# Side-chain swaps in a minibinder for a Spo0A homolog

Our starting design is a 68-residue minibinder that rests a helix, two strands and nearby loops against its target, the Stage 0 sporulation protein A homolog from Eubacteriales. Every structure and binding outcome here is a computer prediction, not a measurement.

Target sequence: MQKIKVLIIEEFKYIADLNVLELKRGGFEVESLYVCSEDAMRQALSFSSYDIILSDNSTPHFNAIQALFTRNELAPKTPFIIVSEDVSPESIKFAMKNSCCAYLLKENLHQLAILVKNIVNRTI

Starting binder: GEVIAKAYIKSAEAFVEGLKKLREAGEVPLPILELPEDDDPDAFNAIFLLKSKEEAEEFLKKLREAMQ

The two are predicted to dock like this:
Amino acid sequence: MQKIKVLIIEEFKYIADLNVLELKRGGFEVESLYVCSEDAMRQALSFSSYDIILSDNSTPHFNAIQALFTRNELAPKTPFIIVSEDVSPESIKFAMKNSCCAYLLKENLHQLAILVKNIVNRTI
Amino acid sequence: GEVIAKAYIKSAEAFVEGLKKLREAGEVPLPILELPEDDDPDAFNAIFLLKSKEEAEEFLKKLREAMQ
Repeated sequence: MQKIKVLIIEEFKYIADLNVLELKRGGFEVESLYVCSEDAMRQALSFSSYDIILSDNSTPHFNAIQALFTRNELAPKTPFIIVSEDVSPESIKFAMKNSCCAYLLKENLHQLAILVKNIVNRTI
Repeated sequence: GEVIAKAYIKSAEAFVEGLKKLREAGEVPLPILELPEDDDPDAFNAIFLLKSKEEAEEFLKKLREAMQ
């Protein structure tokens, strides 16, 4: 069983819990921290390192764009996945330009664990 | 196990439009996106997890057609 430490940036706790559930279904032993603000994210990254960051793109107060810039500032080597309700040419270009590792639609959340295994094991 | 279908994409606009066409015609797998190994700033790889090599080949053909 592979252990993984995950930072989850999400407005709603139940959605963060779904991310954790999918990782566990994929065979991970999960240690997670849920944050919903820039200040909380900055504190989390200041006190610990993570194997991967998962960020929702759905809140006007702290979105994936802001979270990605914060990761680039405080933990630039930590893999970052955007988990989003929708996809656009602009969001793809933004993610790729800013060193996002992957972009996953929430309707495909069942693929999260496979995606994370490939990223943390660097087999993609 | 699962089979990886990988497409090198040079236009996000064509890619999103192509995926919309395929999704309107039926359910399609959605991509994992990654940076390619080359230096083209507009390019990316789209990775799809499919059940067989045959499904992978058929899907990539449909995707290419939808992007044209």

The binder's helix covers target Pro89 with Ala12, Glu13 and Val16. Salt bridges join binder Glu13 to target Lys93 and binder Arg23 to target Glu107. Binder Leu33, Leu35 and Phe44 share a hydrophobic patch formed by target Ile92, Met96 and Tyr103.

Each mutant makes one swap in the parent, meaning the best design so far.

## Val16→Lys

Val16, in the binder's helix, rests against target Ser88 and Pro89. Incorporating Val16→Lys is predicted to reduce affinity, so the parent stays.

The mutant cannot be placed reliably on the target. A long, charged side chain probably suits the nonpolar proline ring less well than compact valine does.

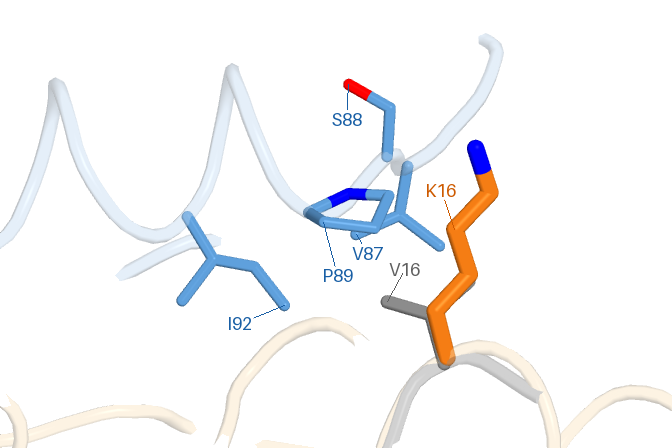
Val16→Lys overlaid on the parent's pose, with the old side chain gray, the new one orange, and target Val87, Ser88, Pro89 and Ile92 blue. These views use one predicted model apiece and draw its polar contacts as dashes; the text goes by what most predictions agree on, which may be fewer bonds.

## Leu35→Met

The binder is altered by Leu35→Met, at a loop position touching target Met96. Its modelled grip stays about the same, and leucine remains.

Methionine meets the same partner, so one flexible hydrophobic side chain seems to stand in for another.

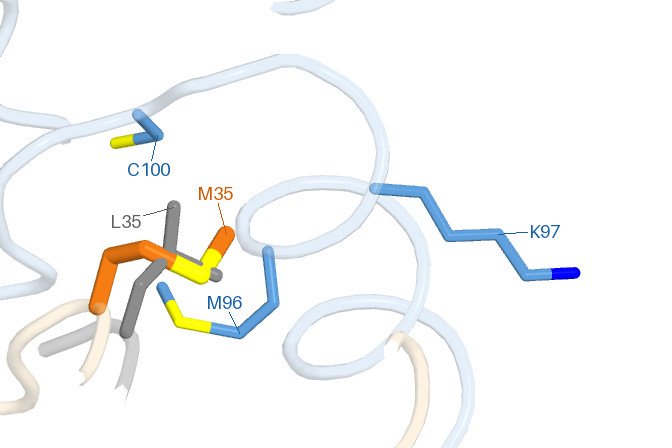
Leu35→Met beside target Met96, Lys97 and Cys100.

## Pro29→Asp

Binder Pro29 sits in a loop with no consistent target contact. Swapped into the parent, Pro29→Asp leaves predicted binding essentially unchanged.

Aspartate gains a backbone hydrogen bond to target Asn108, but this brings no evident benefit and the swap is dropped.

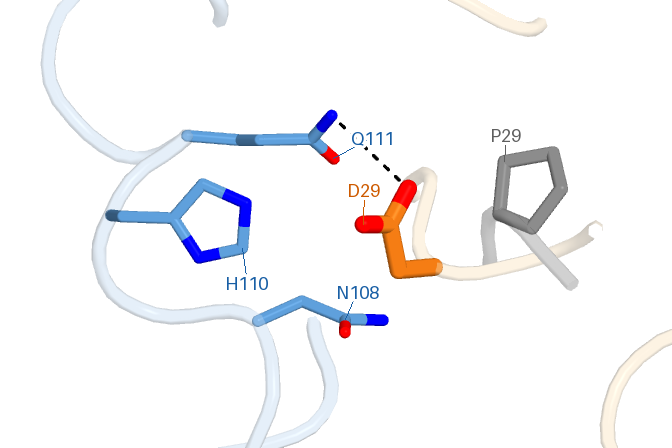
Pro29→Asp near target Asn108, His110 and Gln111.

## Leu33→Glu

Leu33, on the binder's second strand, nestles against target Ile92 and Tyr103. Incorporating Leu33→Glu is expected to reduce affinity sharply, so leucine stays.

No trustworthy bound arrangement emerges. The likely problem is the cost of pulling a charge out of water and into a hydrophobic patch.

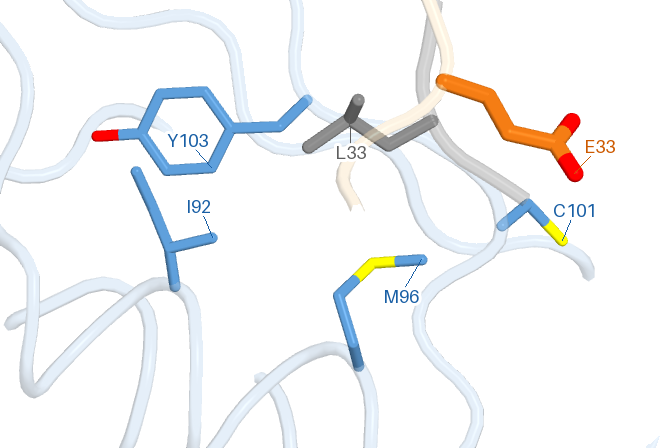
Leu33→Glu with target Ile92, Met96, Cys101 and Tyr103.

## Leu49→Glu

Leu49→Glu alters the binder's third strand where it touches target Ile114. The computed grip is much as it was, and the parent stands.

Glutamate only grazes target Asn118, which suggests that leucine's contact contributes little.

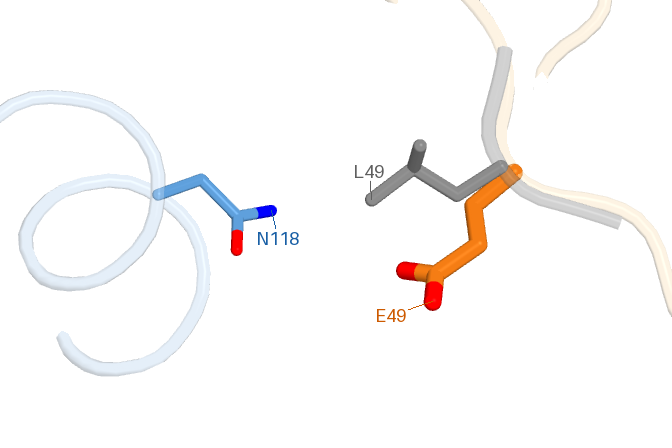
Leu49→Glu near target Asn118, with the parent overlaid on the mutant's pose.

## Val28→Asn

Val28 is a binder loop residue without a steady partner on the target. Introduced into the parent, Val28→Asn boosts predicted binding, and this mutant becomes the new parent.

Asparagine just brushes target Glu107, Asn108 and Gln111, while binder Leu30 trades target Leu105 and Glu107 for Leu104 and Gln111. An amide may suit these polar surroundings better than valine, or it may help by resettling the loop.

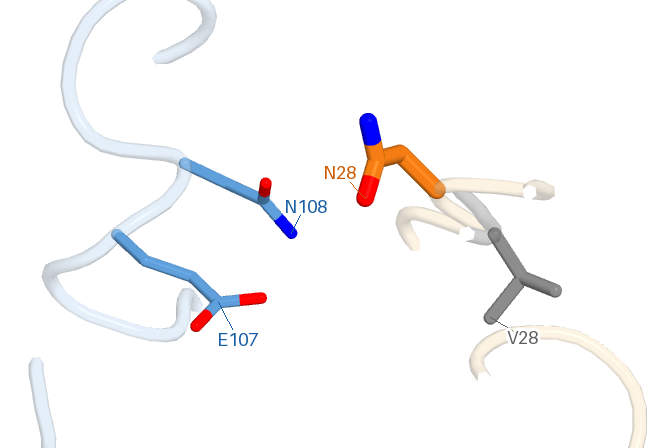
Val28→Asn beside target Glu107 and Asn108.

## Leu35→Pro

Binder Leu35 still leans on target Met96. Incorporating Leu35→Pro is predicted to boost affinity, and the swap is carried forward.

Proline touches both Met96 and Cys101 of the target, and binder Leu33 gains a backbone-to-backbone hydrogen bond with target Tyr103. Binder Leu30 returns from target Leu104 and Gln111 to Glu107 and adds a backbone hydrogen bond to target Asn108, while binder Phe15 loses target Ile92. Proline's ring restricts the backbone, plausibly holding the adjoining strand in a shape that pairs with the target's.

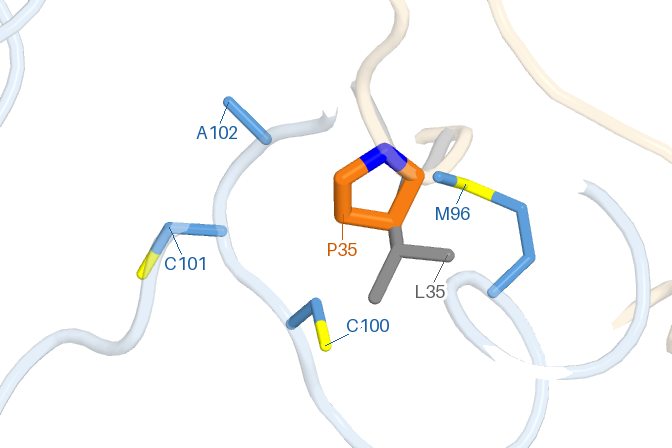
Leu35→Pro with target Met96, Cys100, Cys101 and Ala102, the parent overlaid on the mutant's pose.

## Leu30→Tyr

Leu30→Tyr alters the binder loop where it lies against target Glu107 and Asn108. The modelled grip loosens, so leucine is retained.

Tyrosine keeps both partners and the backbone hydrogen bond. The contacts don't explain the loss, though the bulkier ring may fit awkwardly.

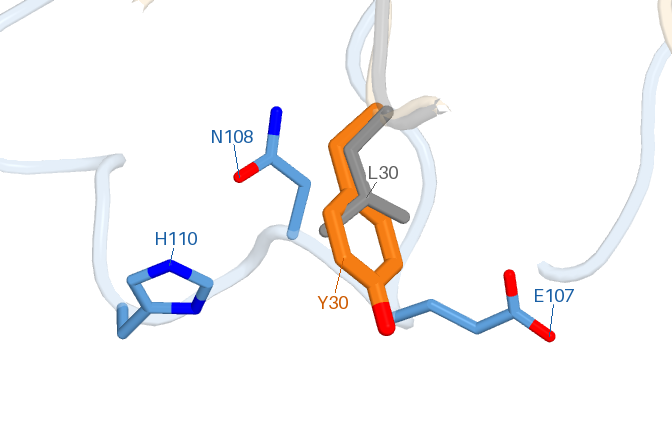
Leu30→Tyr near target Glu107, Asn108 and His110.

## Pro35→Val

Binder Pro35 spans target Met96 and Cys101. Swapped into the parent, Pro35→Val severely impairs computed binding and is discarded.

Valine hardly reaches Met96, and the binder shifts. Its helix picks up contacts, but its Leu30 loses target Glu107 and Asn108. Being small and nonpolar is apparently no substitute for proline's ring.

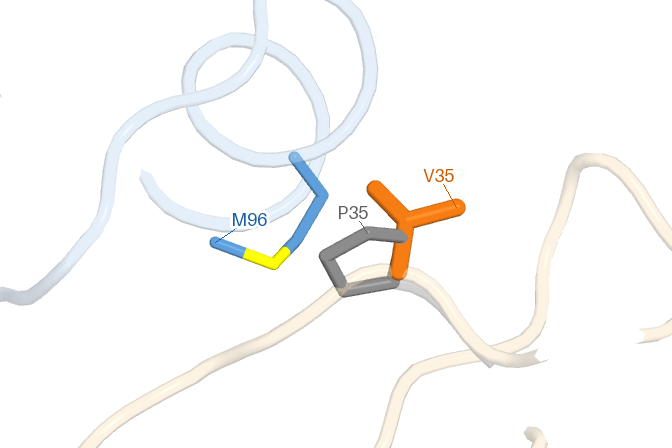
Pro35→Val beside target Met96, with the parent overlaid on the mutant's pose.

## Pro35→Asp

Pro35→Asp puts a charge where the binder meets target Met96 and Cys101. Incorporating it is expected to reduce affinity greatly, so proline stays.

Aspartate only skims Met96. Despite some new packing elsewhere, the backbone hydrogen bonds to target Tyr103 and Asn108 disappear. A freer backbone and a charge beside nonpolar side chains could both contribute.

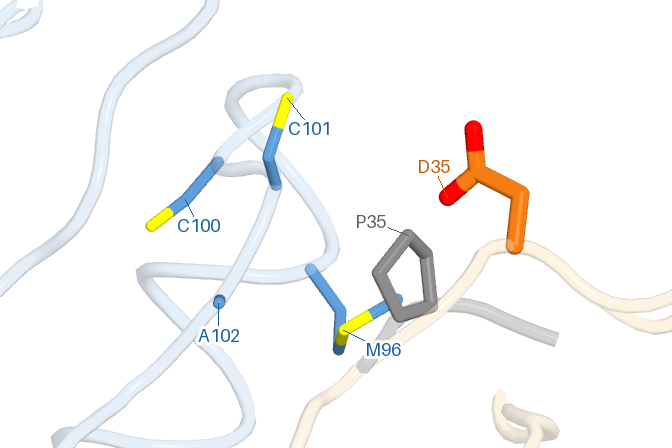
Pro35→Asp with target Met96, Cys100, Cys101 and Ala102.

## Leu30→Trp

The binder is altered by Leu30→Trp, replacing the leucine next to target Glu107 and Asn108. Its predicted hold weakens, and the parent is kept.

Tryptophan makes only glancing contact with target Leu105, Asn108 and Gln111, and binder Val16 loses target Ser88. Together with the tyrosine mutant, this suggests a poor site for large aromatics.

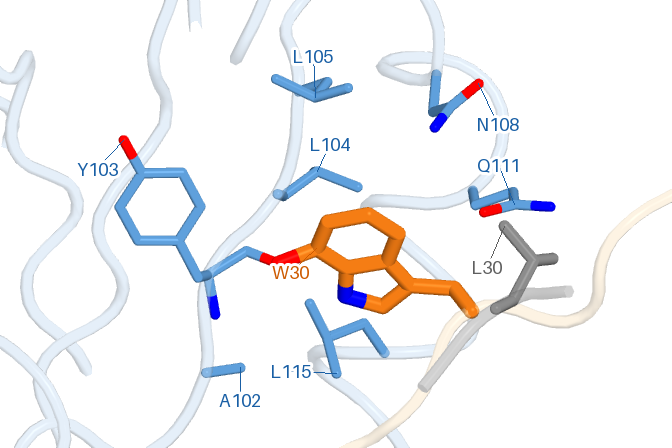
Leu30→Trp near target Leu105, Asn108, Gln111 and their neighbors, with the parent overlaid on the mutant's pose.

## Glu34→Met

Glu34, on the binder's second strand, contacts target Ala102. Placed in the parent, Glu34→Met improves modelled binding and is carried forward.

Methionine lies against target Ile124 instead. Its long, uncharged side chain probably matches this hydrophobic surface better than a carboxylate does.

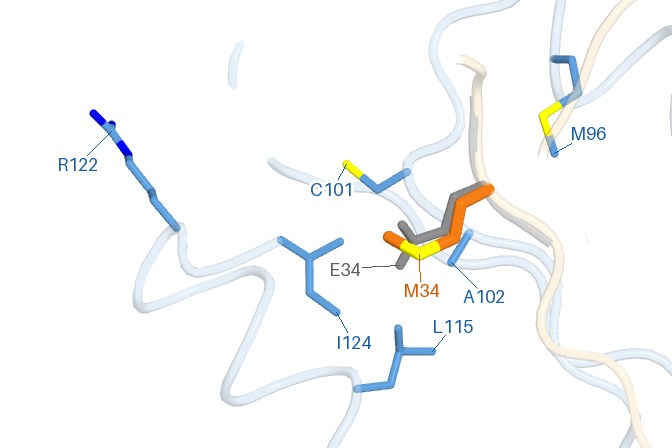
Glu34→Met among target Met96, Cys101, Ala102, Leu115, Arg122 and Ile124.

## Leu49→Lys

In the current parent, binder Leu49 touches target Gln111. Incorporating Leu49→Lys is not expected to alter affinity appreciably, so leucine remains.

Lysine keeps that contact, though binder Pro31 loses target Leu105. With either charge tolerated, position 49 looks peripheral.

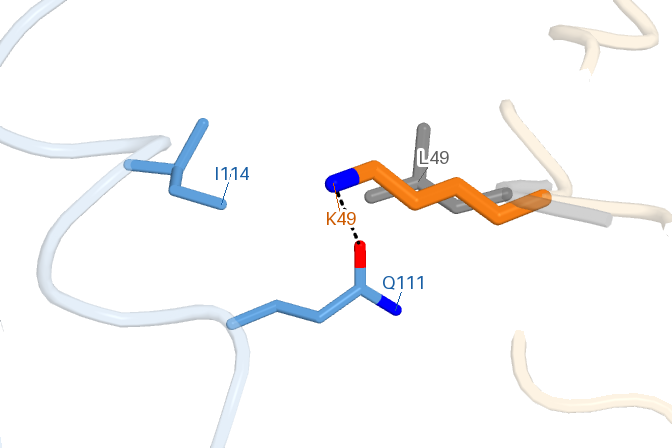
Leu49→Lys beside target Gln111 and Ile114.

## Pro35→Phe

Pro35→Phe gives the binder an aromatic ring where proline meets target Met96 and Cys101. The computed grip becomes far looser, and the swap is dropped.

Phenylalanine scarcely touches either residue. New contacts form nearby, but those with target Ser88 and Glu107 suffer, including binder Arg23's salt bridge. Extra hydrophobic bulk seemingly cannot replace proline's shape.

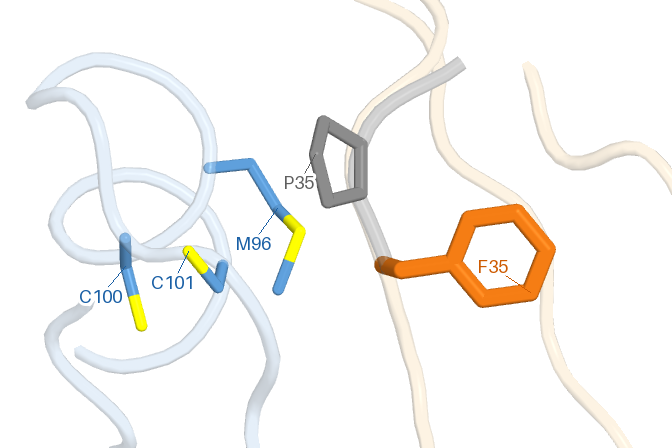
Pro35→Phe with target Met96, Cys100 and Cys101.

## Ile4→Glu

Ile4, on the binder's first strand, has no lasting contact with the target. Swapped into the parent, Ile4→Glu makes no real difference to predicted binding and is not kept.

Glutamate finds no partner either, presumably because it lies away from the interface.

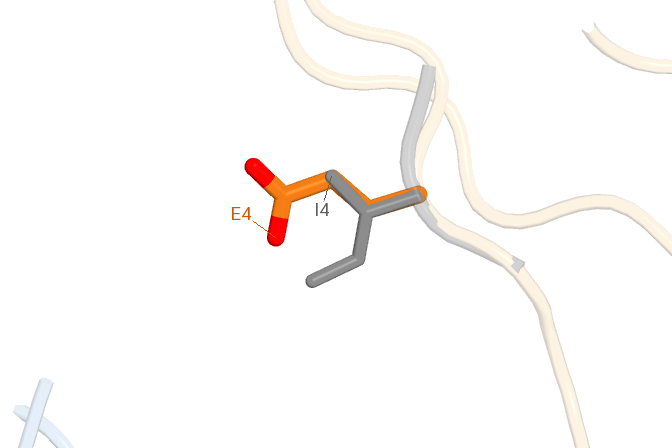
Ile4→Glu, with no target residue close enough to draw.

## Leu33→Val

Binder Leu33 contacts target Ile92 and Tyr103 and hydrogen-bonds to the latter's backbone. Incorporating Leu33→Val leaves expected affinity about level, so the parent stands.

Valine preserves the hydrogen bond and sits against target Ile92 and Met96, while binder Phe15 regains target Ile92. Given the glutamate result, nonpolar character seems to matter more here than exact size.

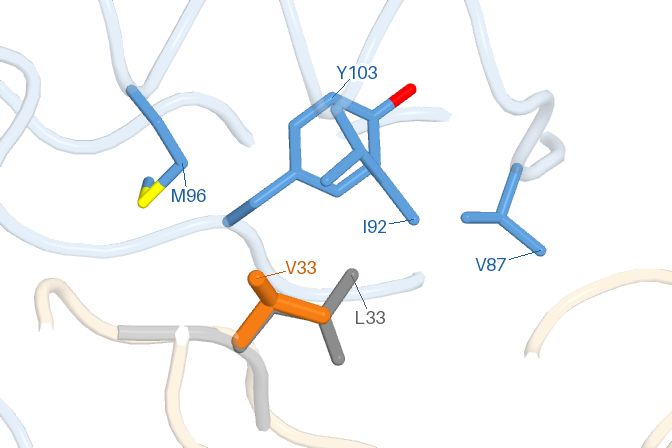
Leu33→Val among target Val87, Ile92, Met96 and Tyr103.

## Phe44→Tyr

Phe44→Tyr alters the binder's third strand where it covers target Ile92 and Met96. The modelled grip loosens, so phenylalanine stays.

Tyrosine touches the same pair, leaving the cause unclear. Its hydroxyl may be unwelcome in these nonpolar surroundings.

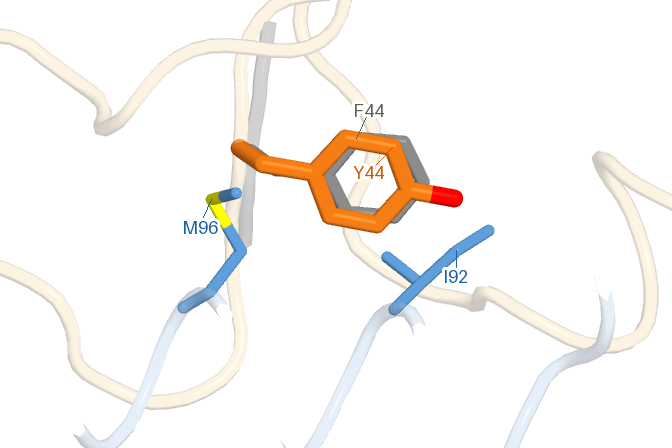
Phe44→Tyr beside target Ile92 and Met96.

## Val28→Asn, Glu34→Met and Leu35→Pro together

The best design overall combines these three swaps. It is predicted to bind far better than the start, and its interface is modelled with confidence.

Final binder: GEVIAKAYIKSAEAFVEGLKKLREAGENPLPILMPPEDDDPDAFNAIFLLKSKEEAEEFLKKLREAMQ

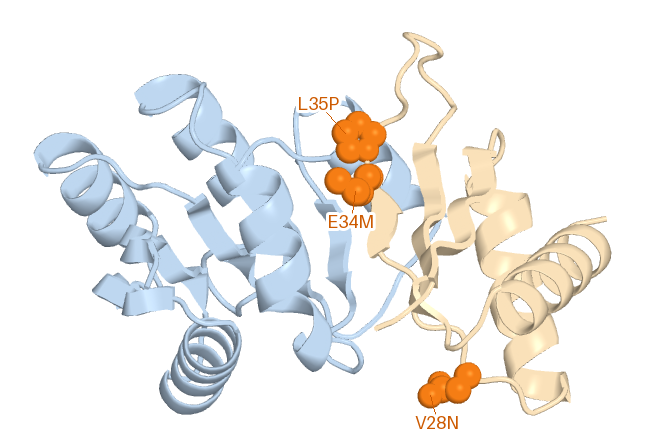
The final complex, with the target pale blue, the binder pale orange, and binder Asn28, Met34 and Pro35 as orange spheres.

## What this target wants

The predictions favor nonpolar cover for target Ile92, Met96 and Tyr103: leucine or valine at binder position 33 and phenylalanine at 44. They also favor methionine at 34, reaching target Ile124, and proline at 35, which may support backbone pairing with target Tyr103.

Around that core, the preferred binder has valine at 16, asparagine at 28 and leucine at 30. Its Glu13 and Arg23 keep their salt bridges, although no swap tests them directly. Binder positions 4, 29 and 49 tolerate the charged residues tried.

The predictions argue against lysine at binder position 16, large aromatics at 30 and tyrosine at 44. They argue most strongly against glutamate at 33 and against trading the proline at 35 for valine, aspartate or phenylalanine.